Student: The target is an HNH nuclease domain-containing protein from Dorea: MEEAEFPKCRIYLPTARKLQSRNIKIRYKTLRDVSNRFISRKDVRKYIFEQKGKKCYLCGSEKDLQIDHIISVYKGAKEMISCDIINSYGNLMPICRKCNAQKSVEEL

The starting nanobody, numbered sequentially along its chain, is: QVQLQESGGGLVQAGGSLRLSCAASGSIGKHGIMTWYRQAPGKQREWVATMLGDGSKYYASSVEGRFTLSRDNAKNTVYLQMNSLKPEDTAVYYCNLNQGHGSYWGQGTQVTVSS

Predicted structure:
Amino acid sequence: MEEAEFPKCRIYLPTARKLQSRNIKIRYKTLRDVSNRFISRKDVRKYIFEQKGKKCYLCGSEKDLQIDHIISVYKGAKEMISCDIINSYGNLMPICRKCNAQKSVEEL
Amino acid sequence: QVQLQESGGGLVQAGGSLRLSCAASGSIGKHGIMTWYRQAPGKQREWVATMLGDGSKYYASSVEGRFTLSRDNAKNTVYLQMNSLKPEDTAVYYCNLNQGHGSYWGQGTQVTVSS
């Protein structure tokens, strides 16, 4: 599958300015809101599950699948990693609810 | 558990080149993401470059065009080719491997660019 067909996470100027804020709380809230909307899109979910499989990339479970950011949204905001990377095809993987919850607890 | 070892740092004059290596003790995994960071004395750690599991490469604007990522899958190693080095590139360079449920850091390698 060509990467050019993966949906794009469009960012408009007011949002782009907030992603460059010196205030990490503003950056994180902004990136989280954008990213949650992006991975909730039906075309994004369909693409990820069709191309990467309908099973958790960490444990193989097929139940309660969500989409995980390998580099977390929080890390992206903290380190000022661009939204294009955070919401890229290569950073998004199928994950079950259990593994996602455990990963979130272990993130610092 | 994966251990990372950076190497290839050193002292170089401005305009020079260095190649950094980040070798993993085990499989990076097909989804593993390798990231280079750097930290100069008295400054916060700065993101430099990221290689995704599918081979996609991303660079900070301060290094784009001068630094290049590459990968040797057989050796579980990612390289950072640093060209046209400037004194402001002076820092300890760290690699990080993120496999989703685990994140691992190397000990770092010093890069010093003299004017």

Tutor: All structures and outcomes here are computed, not measured in experiments.

Student: The binder's Ile33, in CDR1, rests against the target's Ile70, Ile71 and Asn91. Does I33L hurt binding?

Tutor: Yes, predicted binding weakens, and no reliable pose emerges. Leucine is similarly hydrophobic, so branching near the backbone may matter here. The starting design stays.

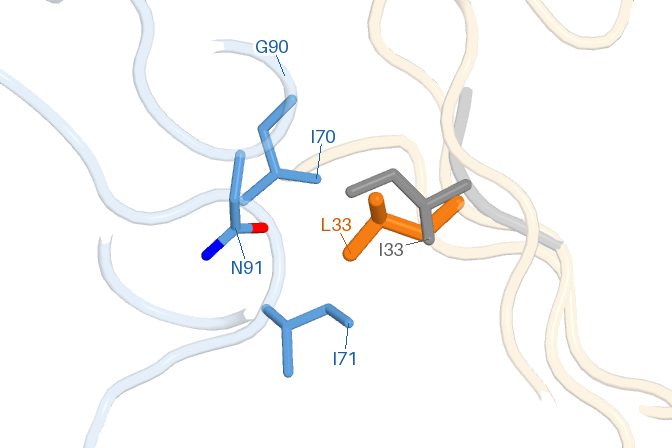
I33L overlaid on the earlier pose, with the old side chain gray, the new one orange, and target Ile70, Ile71 and Asn91 blue. Throughout, dashed lines are the polar contacts of just the one model drawn; some don't hold up in repeat predictions, and the text doesn't count them.

Student: In CDR2, Leu52 touches target Gly90 and Tyr58 touches target Ile85, while CDR3's Gly100 grazes target Tyr57, Ile70 and Lys103. Is binding increased, decreased or unchanged by L52P+Y58L+G100P?

Tutor: Decreased, in the prediction, so all are dropped. The pose is uncertain; the prolines may distort the loops, but no mutation is tested alone.

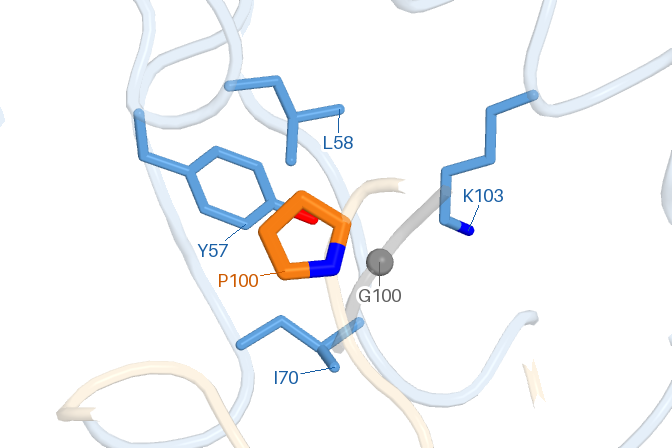
G100P overlaid on the earlier pose, near target Tyr57, Ile70 and Lys103.

Student: L52M+Y58F+G102R changes the same CDR2 residues and CDR3's Gly102, which has no lasting contact. How does it bind compared with the running best?

Tutor: Far more tightly, as modelled, and it becomes the running best. Met52 reaches target Asn91 as well as Gly90, Phe58 keeps target Ile85, and Arg102 brushes target Glu106. The binder's Asn98 shifts from target Ile70 to Ile71, losing a backbone hydrogen bond. Flexible methionine may fit this target loop better, though the credit cannot be divided.

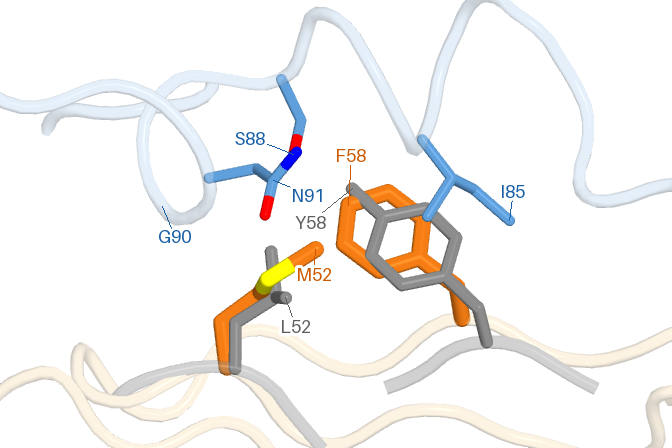
L52M and Y58F beside target Ile85, Gly90 and Asn91.

Student: CDR1's His31 lies against target Tyr57 and Met93. Does H31M hurt binding?

Tutor: Yes, predicted binding falls sharply, with no dependable pose. The ring's shape or polarity seems important, and His31 stays.

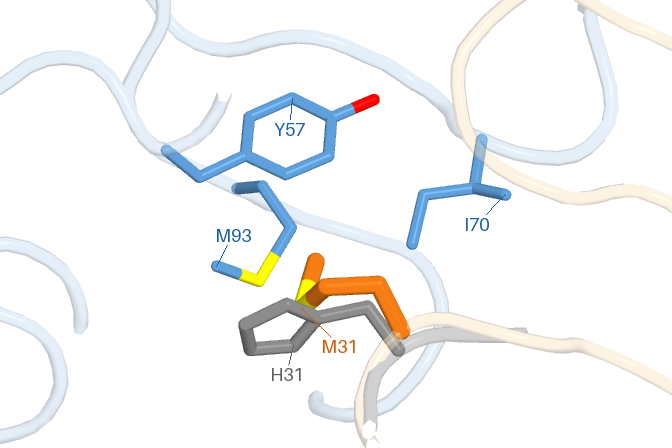
H31M overlaid on the earlier pose, near target Tyr57 and Met93.

Student: CDR1's Thr35 skims target Ile71, CDR2's Ser56 has no steady partner, and Phe58 meets target Ile85. How would you classify T35V+S56R+F58L?

Tutor: Computed binding is greatly decreased, so the set is discarded. No trustworthy pose explains why, though leucine at 58 now appears in two losing sets.

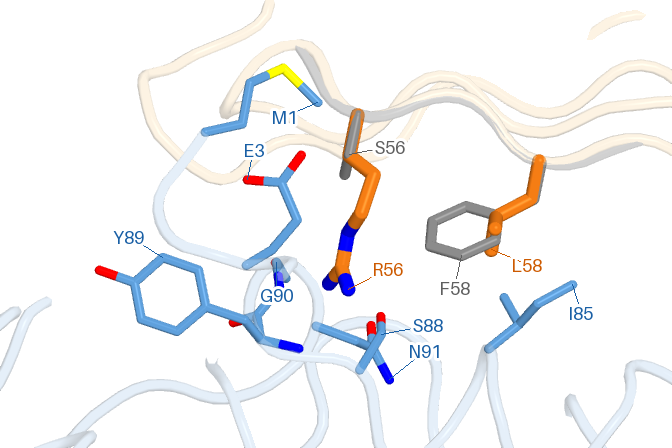
F58L and S56R overlaid on the earlier pose, near target Ile85, Ser88 and Tyr89.

Student: CDR3's His101 leans on target Lys103. How does H101R compare with the running best?

Tutor: It is predicted to bind more tightly and is kept. Arg101 contacts target Leu58 and hydrogen-bonds to the backbone of target Gln102. Its long chain and polar tip probably allow both at once.

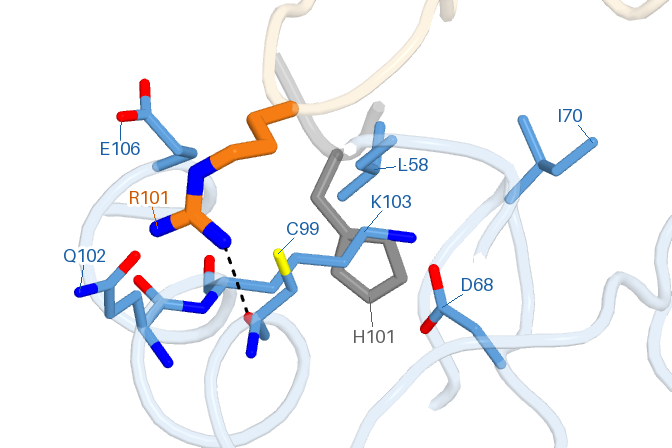
H101R among target Leu58, Asp68, Gln102 and Lys103.

Student: CDR2's Thr50 hardly reaches target Ile71, and Phe58 sits on target Ile85. Does T50I+F58Y hurt binding?

Tutor: No, it helps in the prediction, and both carry forward. Ile50 packs against target Ile81, while the restored Tyr58 keeps target Ile85. A larger nonpolar residue at 50 plausibly suits these isoleucines, though its effect is not isolated.

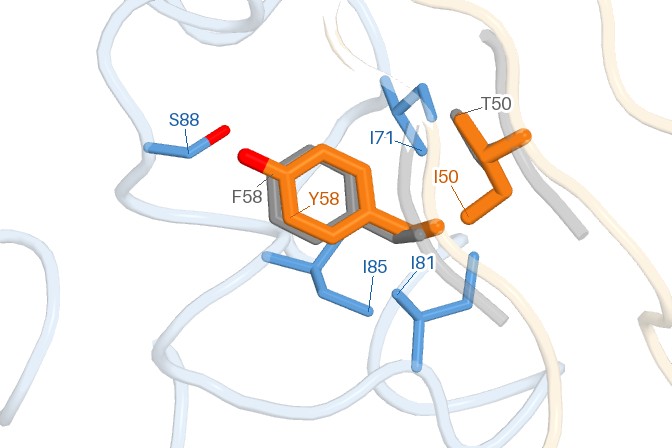
T50I and F58Y beside target Ile71, Ile81 and Ile85.

Student: The binder's Ile33 touches target Ile70, Ile71 and Asn91, and its Met52 touches target Gly90 and Asn91. How would you classify I33V+M52L?

Tutor: Predicted binding is about unchanged, so the running best stands. Both positions lose target Asn91 but keep their other partners, suggesting that contact is dispensable. Valine also retains isoleucine's early branching.

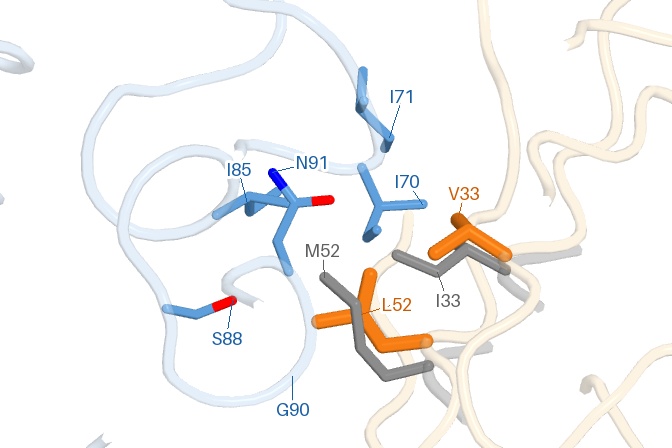
I33V and M52L beside target Ile70, Ile71, Gly90 and Asn91.

Student: M52Y+Y58I replaces the binder residues covering target Gly90, Asn91 and Ile85. How does this variant compare?

Tutor: It binds far more weakly, as modelled, and is dropped. With no settled pose, crowding by Tyr52 or a poor fit of branched Ile58 is only a guess.

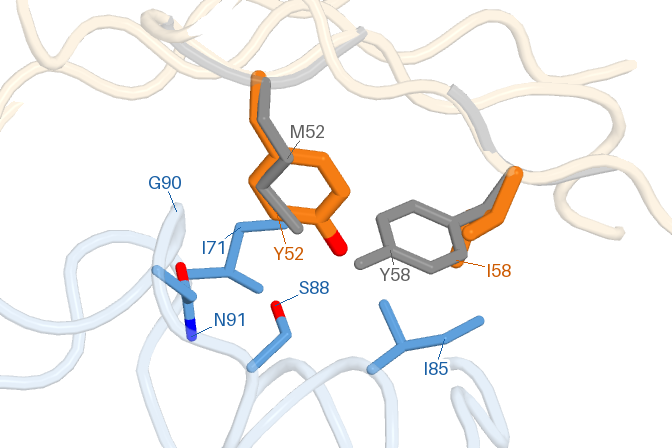
M52Y and Y58I overlaid on the earlier pose, near target Ile85, Gly90 and Asn91.

Student: The binder's Tyr58 touches target Ile85, and CDR3's Asn98 touches target Ile71. Its Arg101 now contacts the target's Leu58 and Ile95, forms a salt bridge with Asp68, and hydrogen-bonds to Asn100 and Gln102. Does Y58S+N98E+R101K hurt binding?

Tutor: No, computed binding is essentially unchanged, and the running best stays. Ser58 still touches target Ile85, and Glu98 gains a salt bridge to target Lys75. Lys101 keeps the target's Asp68 and Asn100 but loses Leu58, Ile95 and Gln102. Gains and losses may cancel.

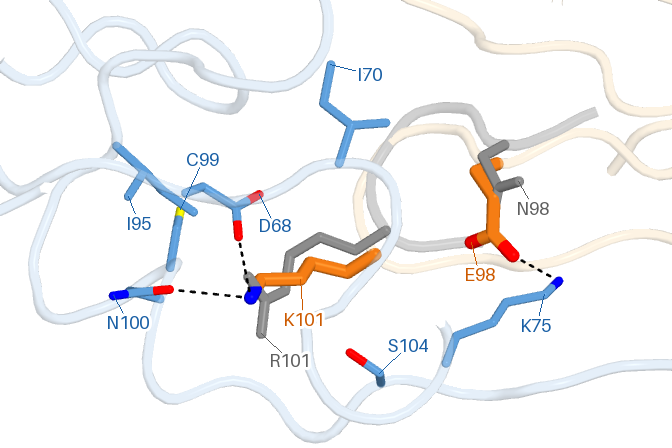
R101K and N98E among target Asp68, Lys75 and Asn100.

Student: The binder's Ile50 meets target Ile81, Met52 meets target Gly90 and Asn91, and CDR3's Asn96 hydrogen-bonds to target Lys75. How would you classify I50F+M52A+N96E?

Tutor: Predicted binding is greatly decreased, so none is kept. Phe50 trades target Ile81 for Ile71 and Ile85, Ala52 loses target Asn91, and Glu96 forms a salt bridge with target Lys75. Altered packing or the cost of burying a charge may outweigh that bridge.

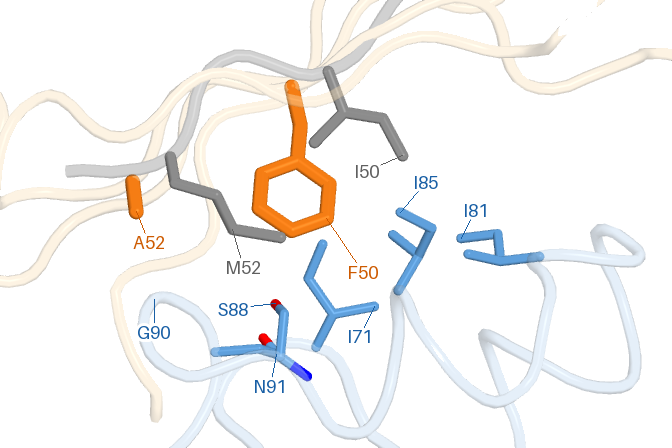
I50F and M52A beside target Ile71, Ile81, Ile85 and Gly90.

Student: Y58H alone changes the binder's ring on target Ile85. How does it bind?

Tutor: About as the running best does, by prediction, so Tyr58 stays. His58 holds the same contact, suggesting that tyrosine's hydroxyl is not essential.

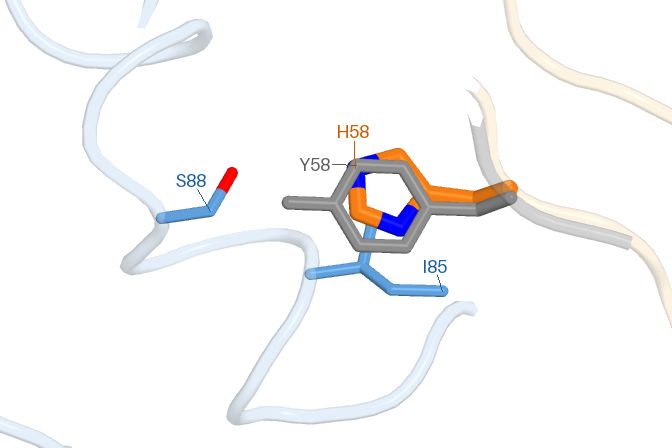
Y58H beside target Ile85 and Ser88.

Student: The binder's Met52 lies on target Gly90 and Asn91, and its Asn98 on target Ile71. Does M52F+N98D hurt binding?

Tutor: No, modelled binding barely moves, and neither is adopted. Phe52 adds target Ile85, and Asp98 adds a salt bridge to target Lys75, without net benefit. Since a ring fits here, bulk at 52 seems an incomplete explanation for M52Y+Y58I.

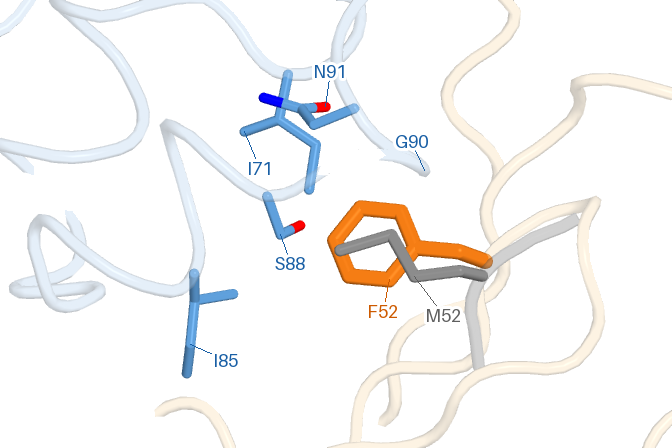
M52F beside target Ile85, Gly90 and Asn91.

Student: The binder's Ile50 rests on target Ile81, and its Asn96 hydrogen-bonds to target Lys75. How would you classify I50R+N96L?

Tutor: Expected binding is greatly decreased, with no credible pose, and both are discarded. Arginine would bring charge among isoleucines, and leucine's side chain cannot hydrogen-bond; either could be responsible.

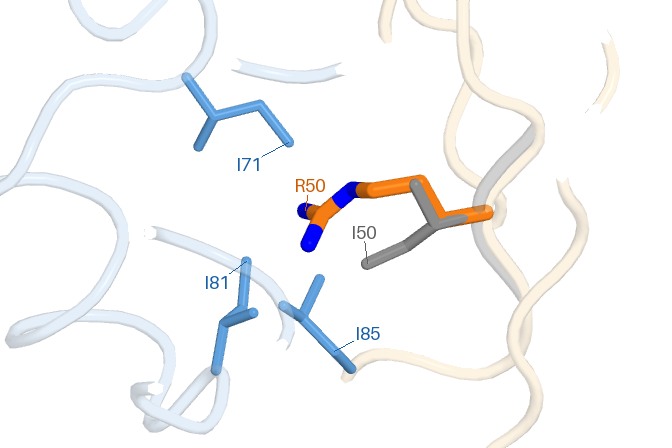
I50R overlaid on the earlier pose, near target Ile71, Ile81 and Ile85.

Student: R101H removes the binder's arginine from target Leu58, Asp68, Ile95, Asn100 and Gln102. How does it compare?

Tutor: It is predicted to bind much like the running best, which keeps Arg101. His101 touches target Leu58 and Lys103 without those polar bonds. The contacts do not explain the tie, which makes arginine's earlier advantage less certain.

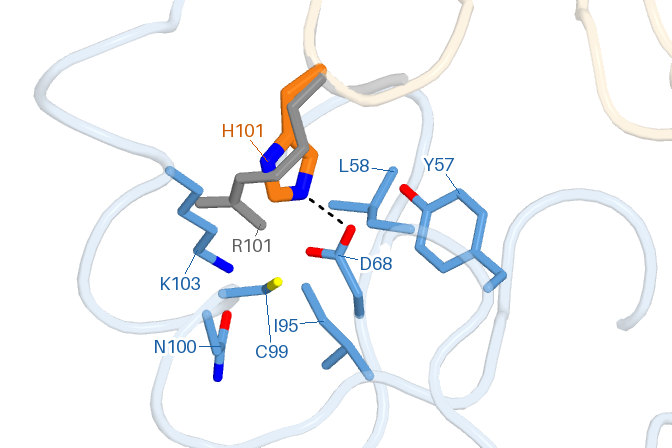
R101H among target Leu58, Asp68, Asn100 and Lys103.

Student: CDR2's Asp54 grazes target Tyr89 and Gly90, Tyr58 touches target Ile85, and Asn98 touches target Ile71. Does D54Y+Y58D+N98H hurt binding?

Tutor: Yes, predicted binding suffers badly, and the set is dropped. Yet Tyr54 contacts target Lys52 and Tyr89, and His98 hydrogen-bonds to target Lys75. Placing charged Asp58 against the target's nonpolar Ile85 may be costly, but the cause is unresolved.

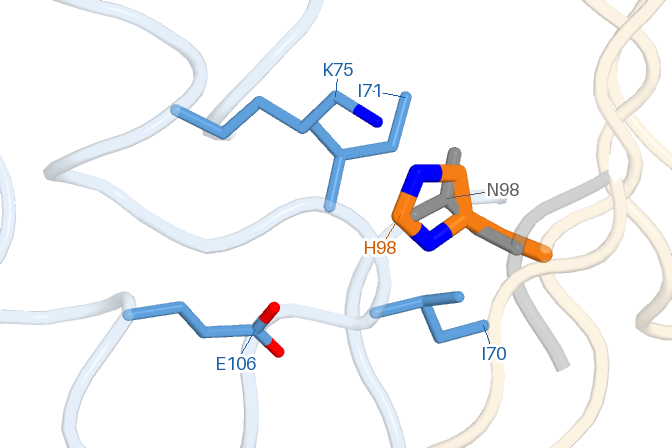
N98H among target Ile70, Ile71 and Lys75.

Student: Which design is best overall?

Tutor: The one from step seven, carrying T50I+L52M+H101R+G102R. It has a confidently modelled interface and far better predicted binding than the start: QVQLQESGGGLVQAGGSLRLSCAASGSIGKHGIMTWYRQAPGKQREWVAIMMGDGSKYYASSVEGRFTLSRDNAKNTVYLQMNSLKPEDTAVYYCNLNQGRRSYWGQGTQVTVSS

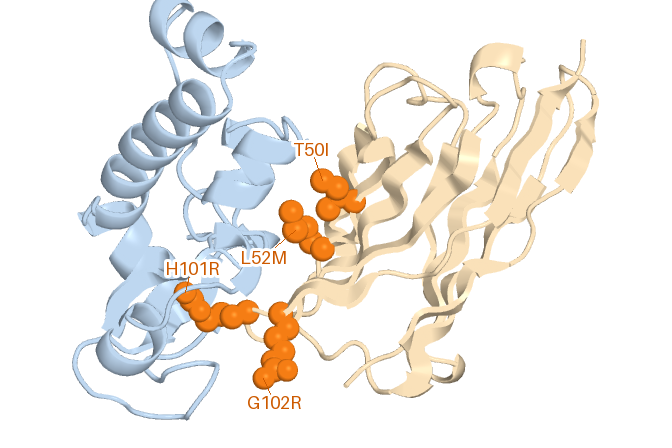
The final complex, with the target pale blue, the binder pale orange, and side chains differing from the start as orange spheres.

Student: What does this target want from a binder?

Tutor: The predictions favor nonpolar cover for its isoleucines: binder Ile33 on target Ile70 and Ile71, Ile50 on target Ile81, framework Trp47 on target Ile81 and Ile85, and Tyr58 on target Ile85. Histidine also serves at 58. Methionine suits binder position 52, with leucine or phenylalanine tolerated in combinations, and His31 is worth keeping against target Met93.

Around that patch, the favored design has polar partners: binder Asn96 for target Lys75, framework Arg45 for target Glu79, and Arg101 for target Asp68, although histidine there scores similarly. Variants adding salt bridges to target Lys75 bring no predicted gain.

The predictions argue directly against I33L and H31M. More tentatively, because these come only in combinations, they disfavor loop prolines, arginine or phenylalanine at 50, replacing Asn96, and leucine, isoleucine or aspartate at 58.